Designing a minibinder against adenylate kinase

The target is adenylate kinase from an unclassified Candidatus Micrarchaeota organism: MGRVIVLFGAPGSGKGTQGEMLEKQFGLPRVSTGDLFRALPDEGAGKEIQELMAHGSLVPDEKVIELLKQELAKSAYENGFILDGFPRTVPQAKALDALLAELNQALEAVVYLDASEAEIKRRLGGRWTCRECNKIYNFRGKPAAECSECGGALYQREDDTPHGIEQRLRTYRQKTAPLINYYQGKGVLRKVAVPDRAQKEDVFKLVLKQLGAGTENKRK

The starting minibinder is: QEHPDEFEELIREYKEVRKKLSEERRRELDRMFIRLFYVFYWAEELGGLTYEDVFDLFRKVLENYSRGNIKSAKRDVARIIDRVEE

The predicted pose of the binder on its target:
């Protein structure tokens, strides 16, 4: 049975950065829903689109679970993995529990990066994106006029403005609260209070501390 | 099924654009579209995106393919997928 860790955090909480650091520290591969979507096979895409359109339906949870199952069955994941972007609802969390049981694995921890609204506004308010190549920049002050990689214009996403951030956080917290309660009730939630202005390494030390505490409880 | 009018219009637009494309361009369009359907899966969870925002992206991709702006279409889809990871 390997180490299976789920990452939670609102946009701007540092979830992606902490996931990369965990991957490097423990040699655990990281799986995100965005990576699954980027890797969708070309074969059969036209047929799947026509089926979805004919039924007037969105992609159901079982399709995403099937993508996860296919990826996680690979030998690269037999010693555990870091999962990011799934689950996002209690029904999805229950489906993940069933999938892990099929794979003879169990969830070790759900790491929840809990950052204040002020800290998220500070982190996202400095984020700029190149219109041409999508490279992301983080400025603490006045942004550069253009992308250092391709010369394209930089812009700030509407949802990275203060108003946009307020909306994203309200939605995230409303959607996430039942999921946090679910995992807290299962004894696997590891809450990390992200300090204001903390460096990624300082946050990572807190993440490791929470994982060590959970490991002591489960691995005996 | 929750968006029958938007899906019906989208289906019509997709079919019209697709039949005018080469086989290679059809495969590229389908690749972009299937990824956007999976983004729809997360639409309410993307923090401020509505279903209408995602439908507008589908239409923008179709417009770009009909005009030959393939690089712009690929860039827009990559950008929205990056948001799924947030």
């Amino acid at each position: 049975m390997g180490r299976v860790i789920v990452l939670f955090g609102a946009p701007g909480s540092g979830k992606g950065t902490q996931g990369e650091m965990l991957e490097k520290q423990f040699g655990l591969p990281r799986v995100s829903t965005g990576d699954l979507f980027r890797a969708l096979p070309d074969e059969g895409a036209g047929k799947e689109i026509q089926e979805l359109m004919a039924h007037g339906s969105l992609v159901p949870d079982e399709k995403v679970i099937e993508l996860l199952k296919q990826e996680l069955a690979k030998s690269a994941y037999e010693n555990g993995f870091i999962l990011d972007g799934f689950p996002r609802t209690v029904p999805q969390a229950k489906a993940l529990d069933a999938l892990l049981a099929e794979l003879n694995q169990a969830l070790e921890a759900v790491v929840y990066l809990d950052a204040s609204e002020a800290e998220i506004k500070r982190r996202l308010g400095g984020r700029w994106t190149c219109r041409e190549c999508n490279k992301i920049y983080n400025f603490r002050g006045k942004p550069a006029a253009e992308c250092s990689e391709c010369g394209g214009a930089l812009y700030q996403r509407e949802d990275d403005t203060p108003h946009g951030i307020e909306q994203r956080l309200r939605t995230y917290r409303q959607k996430t609260a039942p999921l946090i309660n679910y995992y807290q009730g299962k004894g696997v939630l590891r809450k990390v209070a992200v300090p204001d202005r903390a460096q990624k390494e300082d946050v990572f030390k807190l993440v490791l501390k929470q994982l060590g505490a959970g490991t002591e409880n489960k691995r005996k | 099924q929750e968006h029958p009018d938007e899906f019906e219009e989208l289906i019509r637009e997709y079919k019209e654009v697709r039949k005018k494309l080469s086989e290679e361009r059809r495969r590229e369009l389908d690749r972009m579209f299937i990824r956007l359907f999976y983004v729809f899966y997360w639409a309410e969870e993307l923090g401020g995106l509505t279903y209408e925002d995602v439908f507008d992206l589908f239409r923008k991709v179709l417009e770009n393919y009909s005009r030959g702006n393939i690089k712009s279409a690929k860039r827009d889809v990559a950008r929205i997928i990056d948001r799924v990871e947030e």

All structures and outcomes here are computed predictions, not laboratory measurements.

Is the design with Arg31→His + Glu45→Asp + Arg75→Phe + Ile81→Val predicted to bind more strongly than the start? The arginines form salt bridges with target Asp42 and Glu132, the glutamate grazes target Thr89, and the isoleucine rests against target Gly34 and Arg38. No, it appears weaker in the model, so the start remains the working design. Binder Asp45 pairs with target Lys175, but both arginine bridges disappear, which may outweigh that gain.

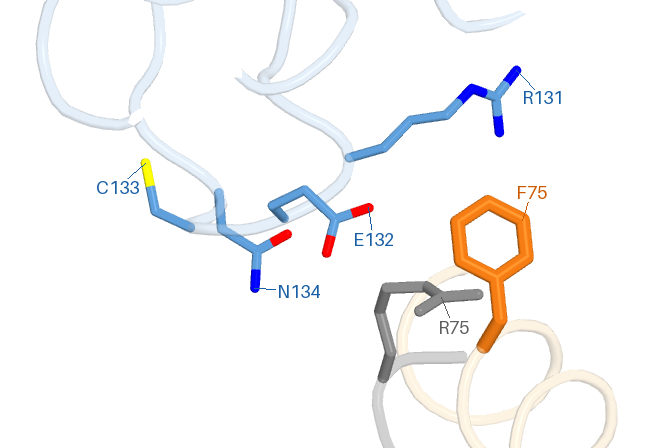
Arg75→Phe, with the old side chain gray, the new one orange, and target Arg131, Glu132 and Asn134 blue. The close-ups each come from a single predicted structure, whose polar contacts are dashed; the discussion ignores those that don't recur across predictions.

True or false: Glu2→Tyr + Phe33→Trp + Phe37→His + Arg83→Lys weakens predicted binding? The glutamate brushes target Gly56, the phenylalanines cover target Ile49, Leu52 and Met53, and the arginine pairs with target Asp159. True, and by a wide margin. The binder can no longer be placed reliably. Disturbing the hydrophobic patch is a plausible cause, though no replacement is tested alone.

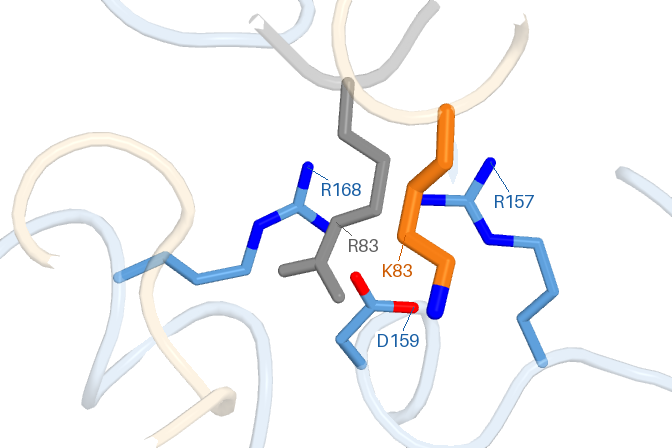
Arg83→Lys beside target Arg157, Asp159 and Arg168.

Weaker or stronger: the binder with Glu44→Gln, where the glutamate just reaches target Lys175? Neither, the model predicts, and the glutamate stays. Glutamine meets target Leu58 and hydrogen-bonds through its backbone to target Lys175, contacts that need no charge.

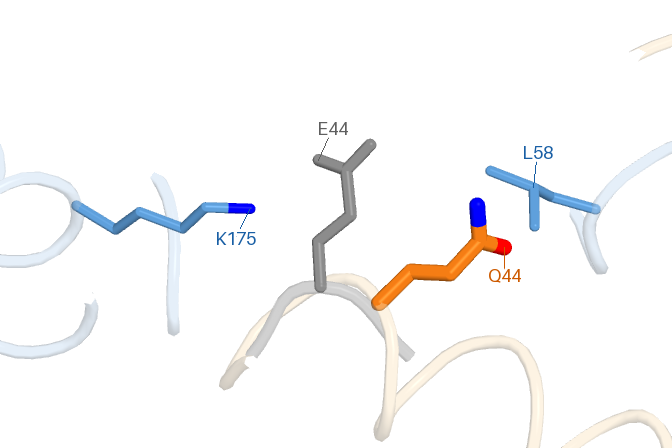
Glu44→Gln with target Leu58 and Lys175.

How does Phe7→Trp, replacing a first-helix ring that lies against target Gly56, stack up against the working design? It is predicted to come out ahead and is carried forward. Tryptophan rests on target Ser57, and its larger ring may cover this surface better.

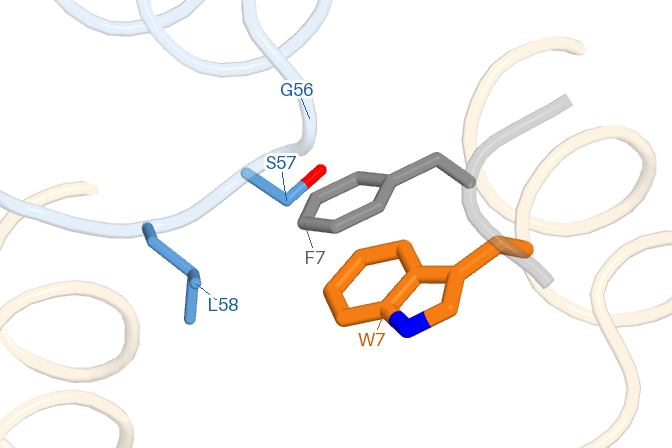
Phe7→Trp near target Gly56, Ser57 and Leu58.

Is Arg31→Tyr + Glu44→Gln + Arg75→Tyr + Glu85→Ser expected to strengthen binding? The arginines pair with target Asp42 and Glu132. Binder Glu44 now touches target Leu58 and Lys175, while binder Glu85 hydrogen-bonds to target Ser32 and pairs with target Arg38. No, predicted binding is weaker, and the set is dropped. The tyrosines find contacts, but all those salt bridges vanish, a likely cost that cannot be assigned to one position.

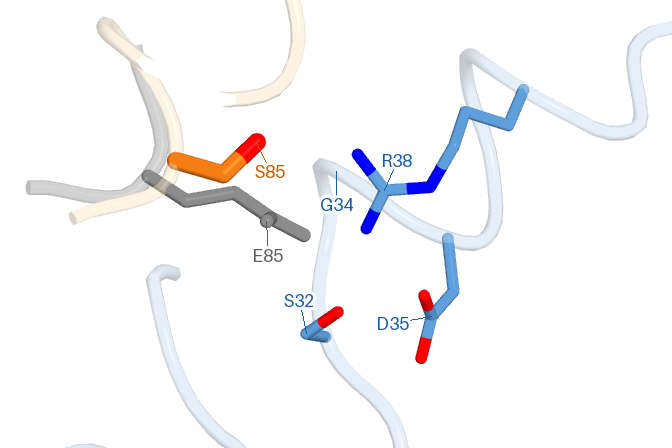
Glu85→Ser with target Ser32, Gly34, Asp35 and Arg38.

True or false: Glu85→Asp, shortening that same acid between target Ser32 and Arg38, lowers predicted affinity? False; the prediction improves, and this becomes the working design. Aspartate keeps both partners, and binder Val84 gains contact with target Thr33. The shorter acid may let the fourth helix settle more snugly.

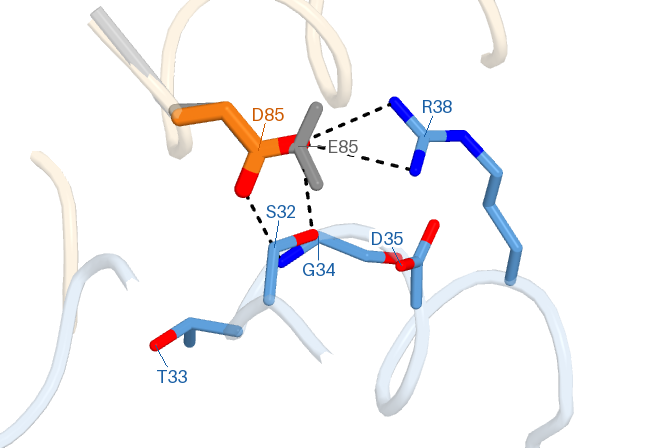
Glu85→Asp with target Ser32, Thr33, Gly34, Asp35 and Arg38.

Weaker or stronger: Arg75→Ser, at a fourth-helix residue that engages target Glu132 and Asn134? Neither, in the prediction, so arginine remains. Serine holds no lasting contact, suggesting that this salt bridge contributes little.

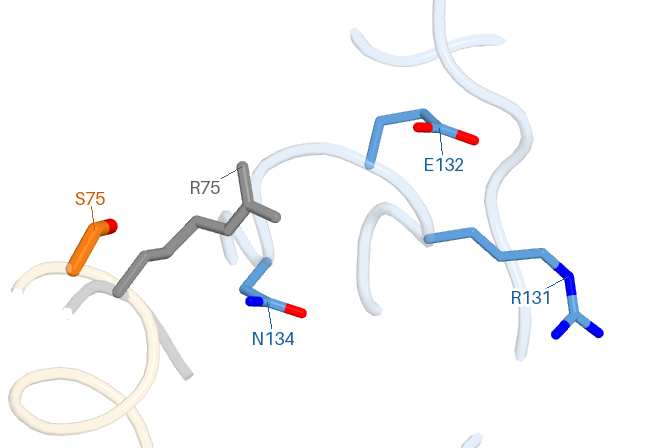
Arg75→Ser near target Arg131, Glu132 and Asn134.

How does Ile81→Tyr compare, given that the isoleucine sits against target Gly34 and Arg38? It falls far behind in predicted binding. Tyrosine keeps both contacts and adds a hydrogen bond to the glycine's backbone, but binder Tyr38 and Val84 lose target Val64 and Thr33, respectively. The bulky ring probably shifts the surrounding packing.

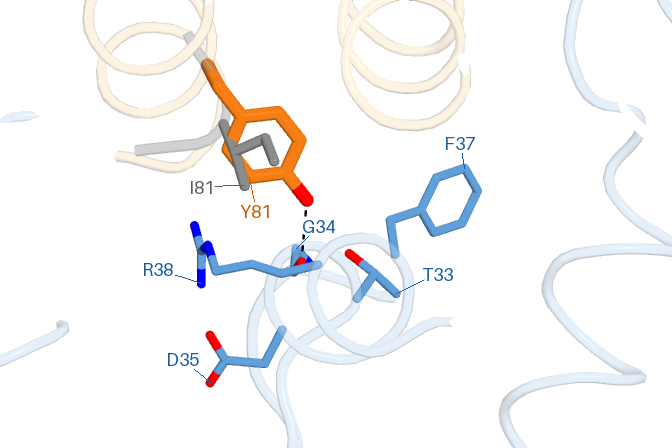
Ile81→Tyr beside target Thr33, Gly34, Phe37 and Arg38.

Is Asp30→Ser, where the second helix meets target Gly46 and Ile49, predicted to bind more strongly? No, modelled binding weakens. Serine only skims those residues and may be too small to fill the space.

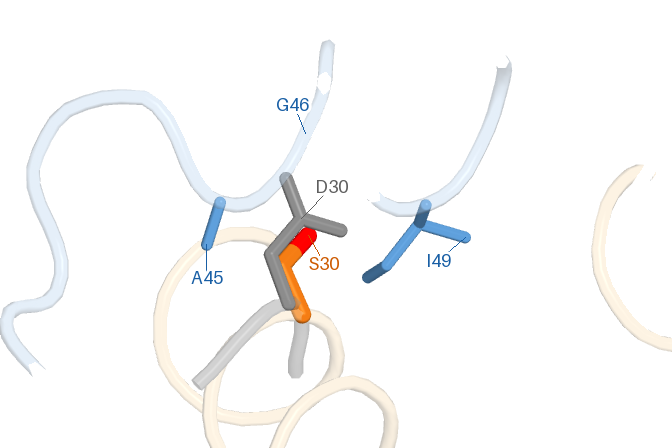
Asp30→Ser with target Ala45, Gly46 and Ile49.

True or false: Ala78→Val, at a fourth-helix alanine that grazes target Asn134, costs predicted affinity? False; the result is comparable, and alanine stays. Valine makes the same glancing contact, so its extra bulk seems to buy nothing.

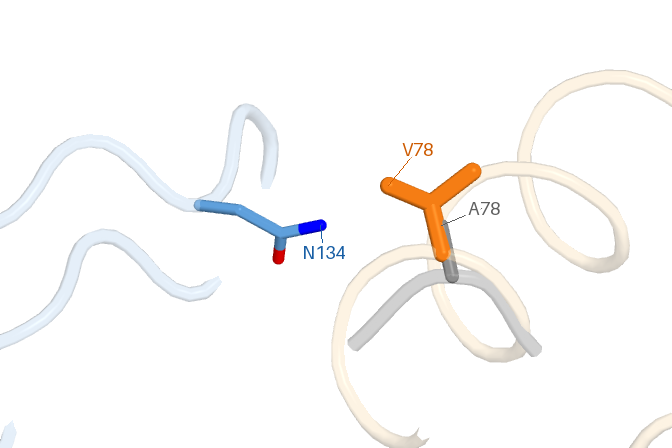
Ala78→Val near target Asn134.

Weaker or stronger: Leu46→Asn, where the second-helix leucine leans on target Arg88? Stronger, by prediction, and the replacement is kept. Asparagine preserves the contact, and the backbone of binder Glu86 gains a hydrogen bond to that arginine. A smaller, polar neighbour may suit the charged group better.

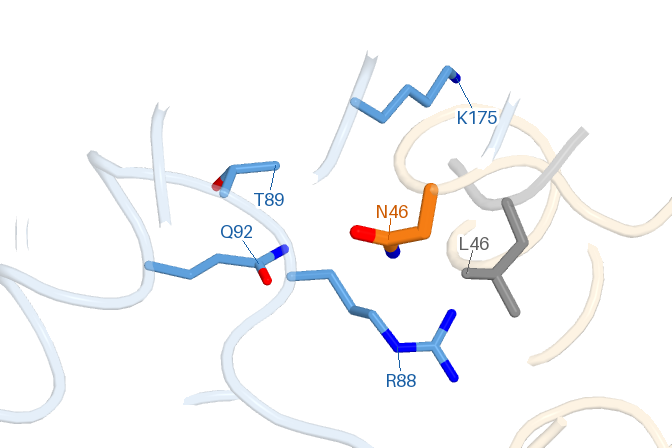
Leu46→Asn with target Arg88, Thr89, Gln92 and Lys175.

How does Gly47→Gln + Leu49→Phe + Val54→Leu + Arg79→Asp stack up? The glycine brushes target Lys175, the leucine and valine have no stable target partner, and the arginine hydrogen-bonds to target Arg131 and Asn134. It is predicted to finish ahead and becomes the working design. Glutamine reaches target Arg88, the loop phenylalanine lies against target Asp159 and Arg168, and aspartate forms a salt bridge with target Arg157. Any of these could help, while binder Leu54 still has no partner.

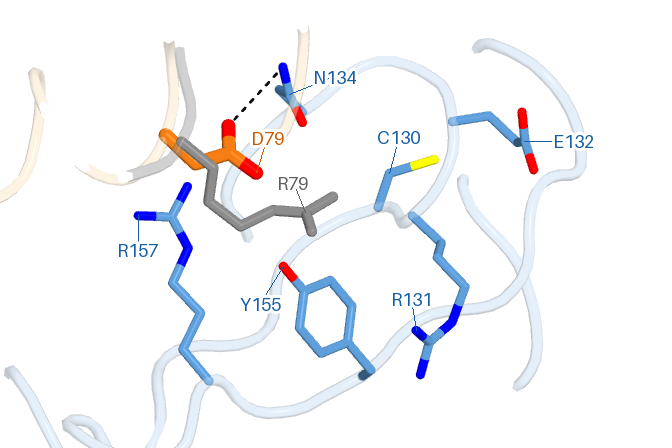
Arg79→Asp among target Arg131, Asn134, Tyr155 and Arg157.

Is Gln47→Ser, shortening the side chain now against target Arg88, predicted to improve binding? No, computed binding is much weaker. Serine loses touch with the target, and binder Val39 loses target Phe37, so glutamine's reach probably matters in this design.

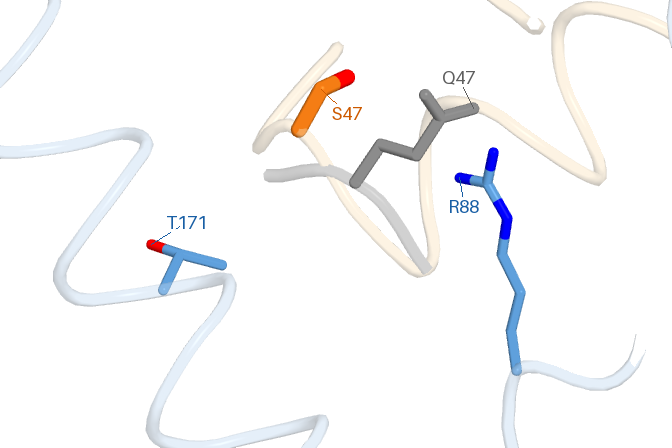
Gln47→Ser with target Arg88 and Thr171.

True or false: Lys20→Arg, at a first-helix site without lasting target contact, weakens predicted binding? False; it does just as well, and lysine stays. Arginine likewise finds no partner, which probably explains the tie.

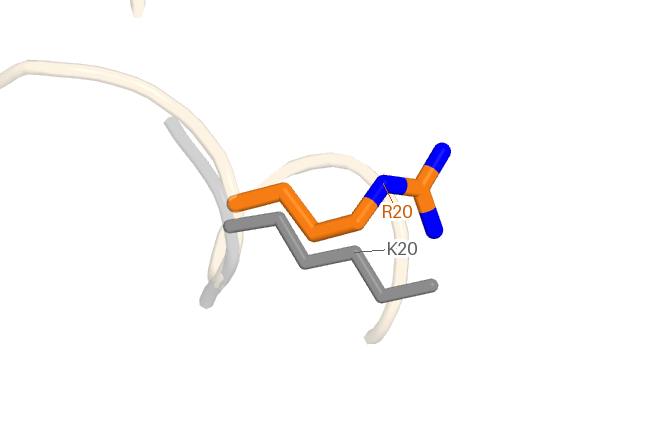
Lys20→Arg, with no target residue close enough to draw.

Weaker or stronger: Asp56→Arg, reversing a third-helix charge that has no target partner? Neither, the model suggests, and aspartate stays. Arginine also makes no steady contact, so the site seems too remote for its charge to matter.

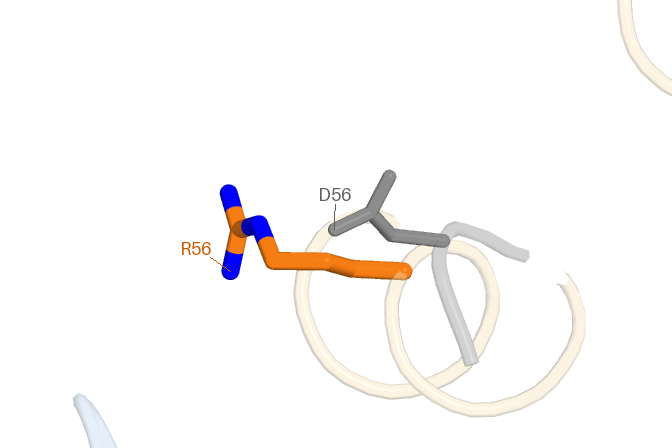
Asp56→Arg, with no target residue nearby to show.

How does Glu86→His fare against the working design? This terminal glutamate forms salt bridges with target Arg127 and Arg168, and its backbone hydrogen-bonds to target Lys15 and Arg88. Predicted binding lands far behind. Histidine only grazes target Pro11, Gly12 and Arg127, likely because this positive pocket favors an acidic side chain.

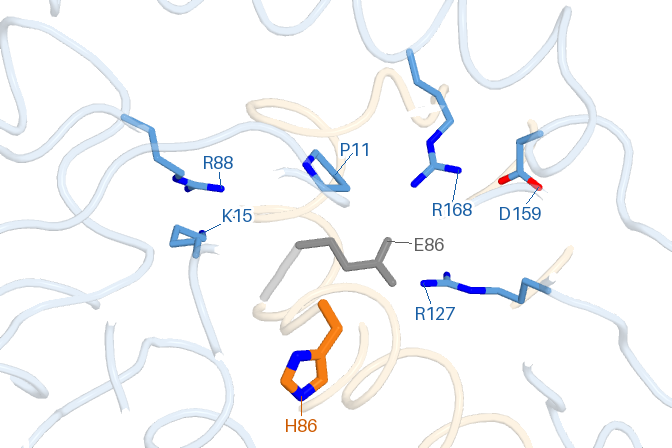
Glu86→His among target Pro11, Lys15, Arg88, Arg127 and Arg168.

The best design carries Phe7→Trp + Leu46→Asn + Gly47→Gln + Leu49→Phe + Val54→Leu + Arg79→Asp + Glu85→Asp and is predicted to bind far better than the start: QEHPDEWEELIREYKEVRKKLSEERRRELDRMFIRLFYVFYWAEENQGFTYEDLFDLFRKVLENYSRGNIKSAKRDVADIIDRVDE

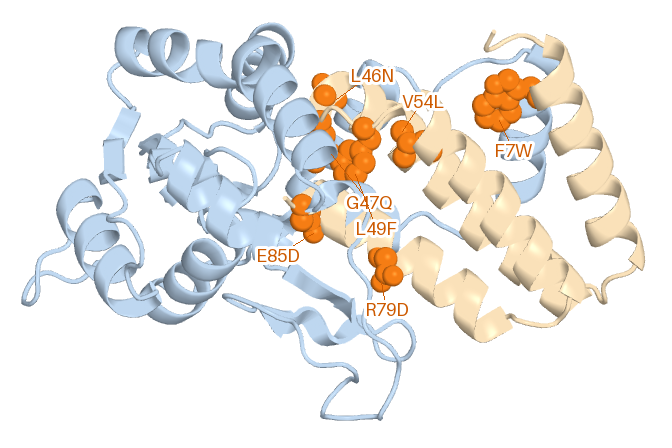
The final complex, with the target pale blue, the binder pale orange, and side chains that differ from the start as orange spheres.

The predictions favor a binder that grips with its second and fourth helices. On the second, binder Phe33, Ile34 and Phe37 present hydrophobic side chains to the patch around target Ile49 and Met53. Binder Tyr38, Tyr41 and Trp42, never varied here, extend the aromatic packing toward target Phe37, Val59 and Phe86. Beside target Arg88, the favored binder residues are polar: asparagine at 46 and the longer glutamine at 47. Binder position 30 prefers aspartate to serine, and position 7, on the first helix, prefers tryptophan to phenylalanine.

Along the binder's fourth helix and tail, the predictions favor acids facing the target's arginines, especially a short aspartate at 85 and glutamate at 86. Binder Asp79 fits this pattern, though it and Phe49 are tested only within a group. The replacements to avoid are a bulky ring at binder position 81, serine at 30 or 47, and removal of the terminal acidic side chain. Those tried singly at binder positions 20, 44, 56, 75 and 78 leave predicted binding about where it was.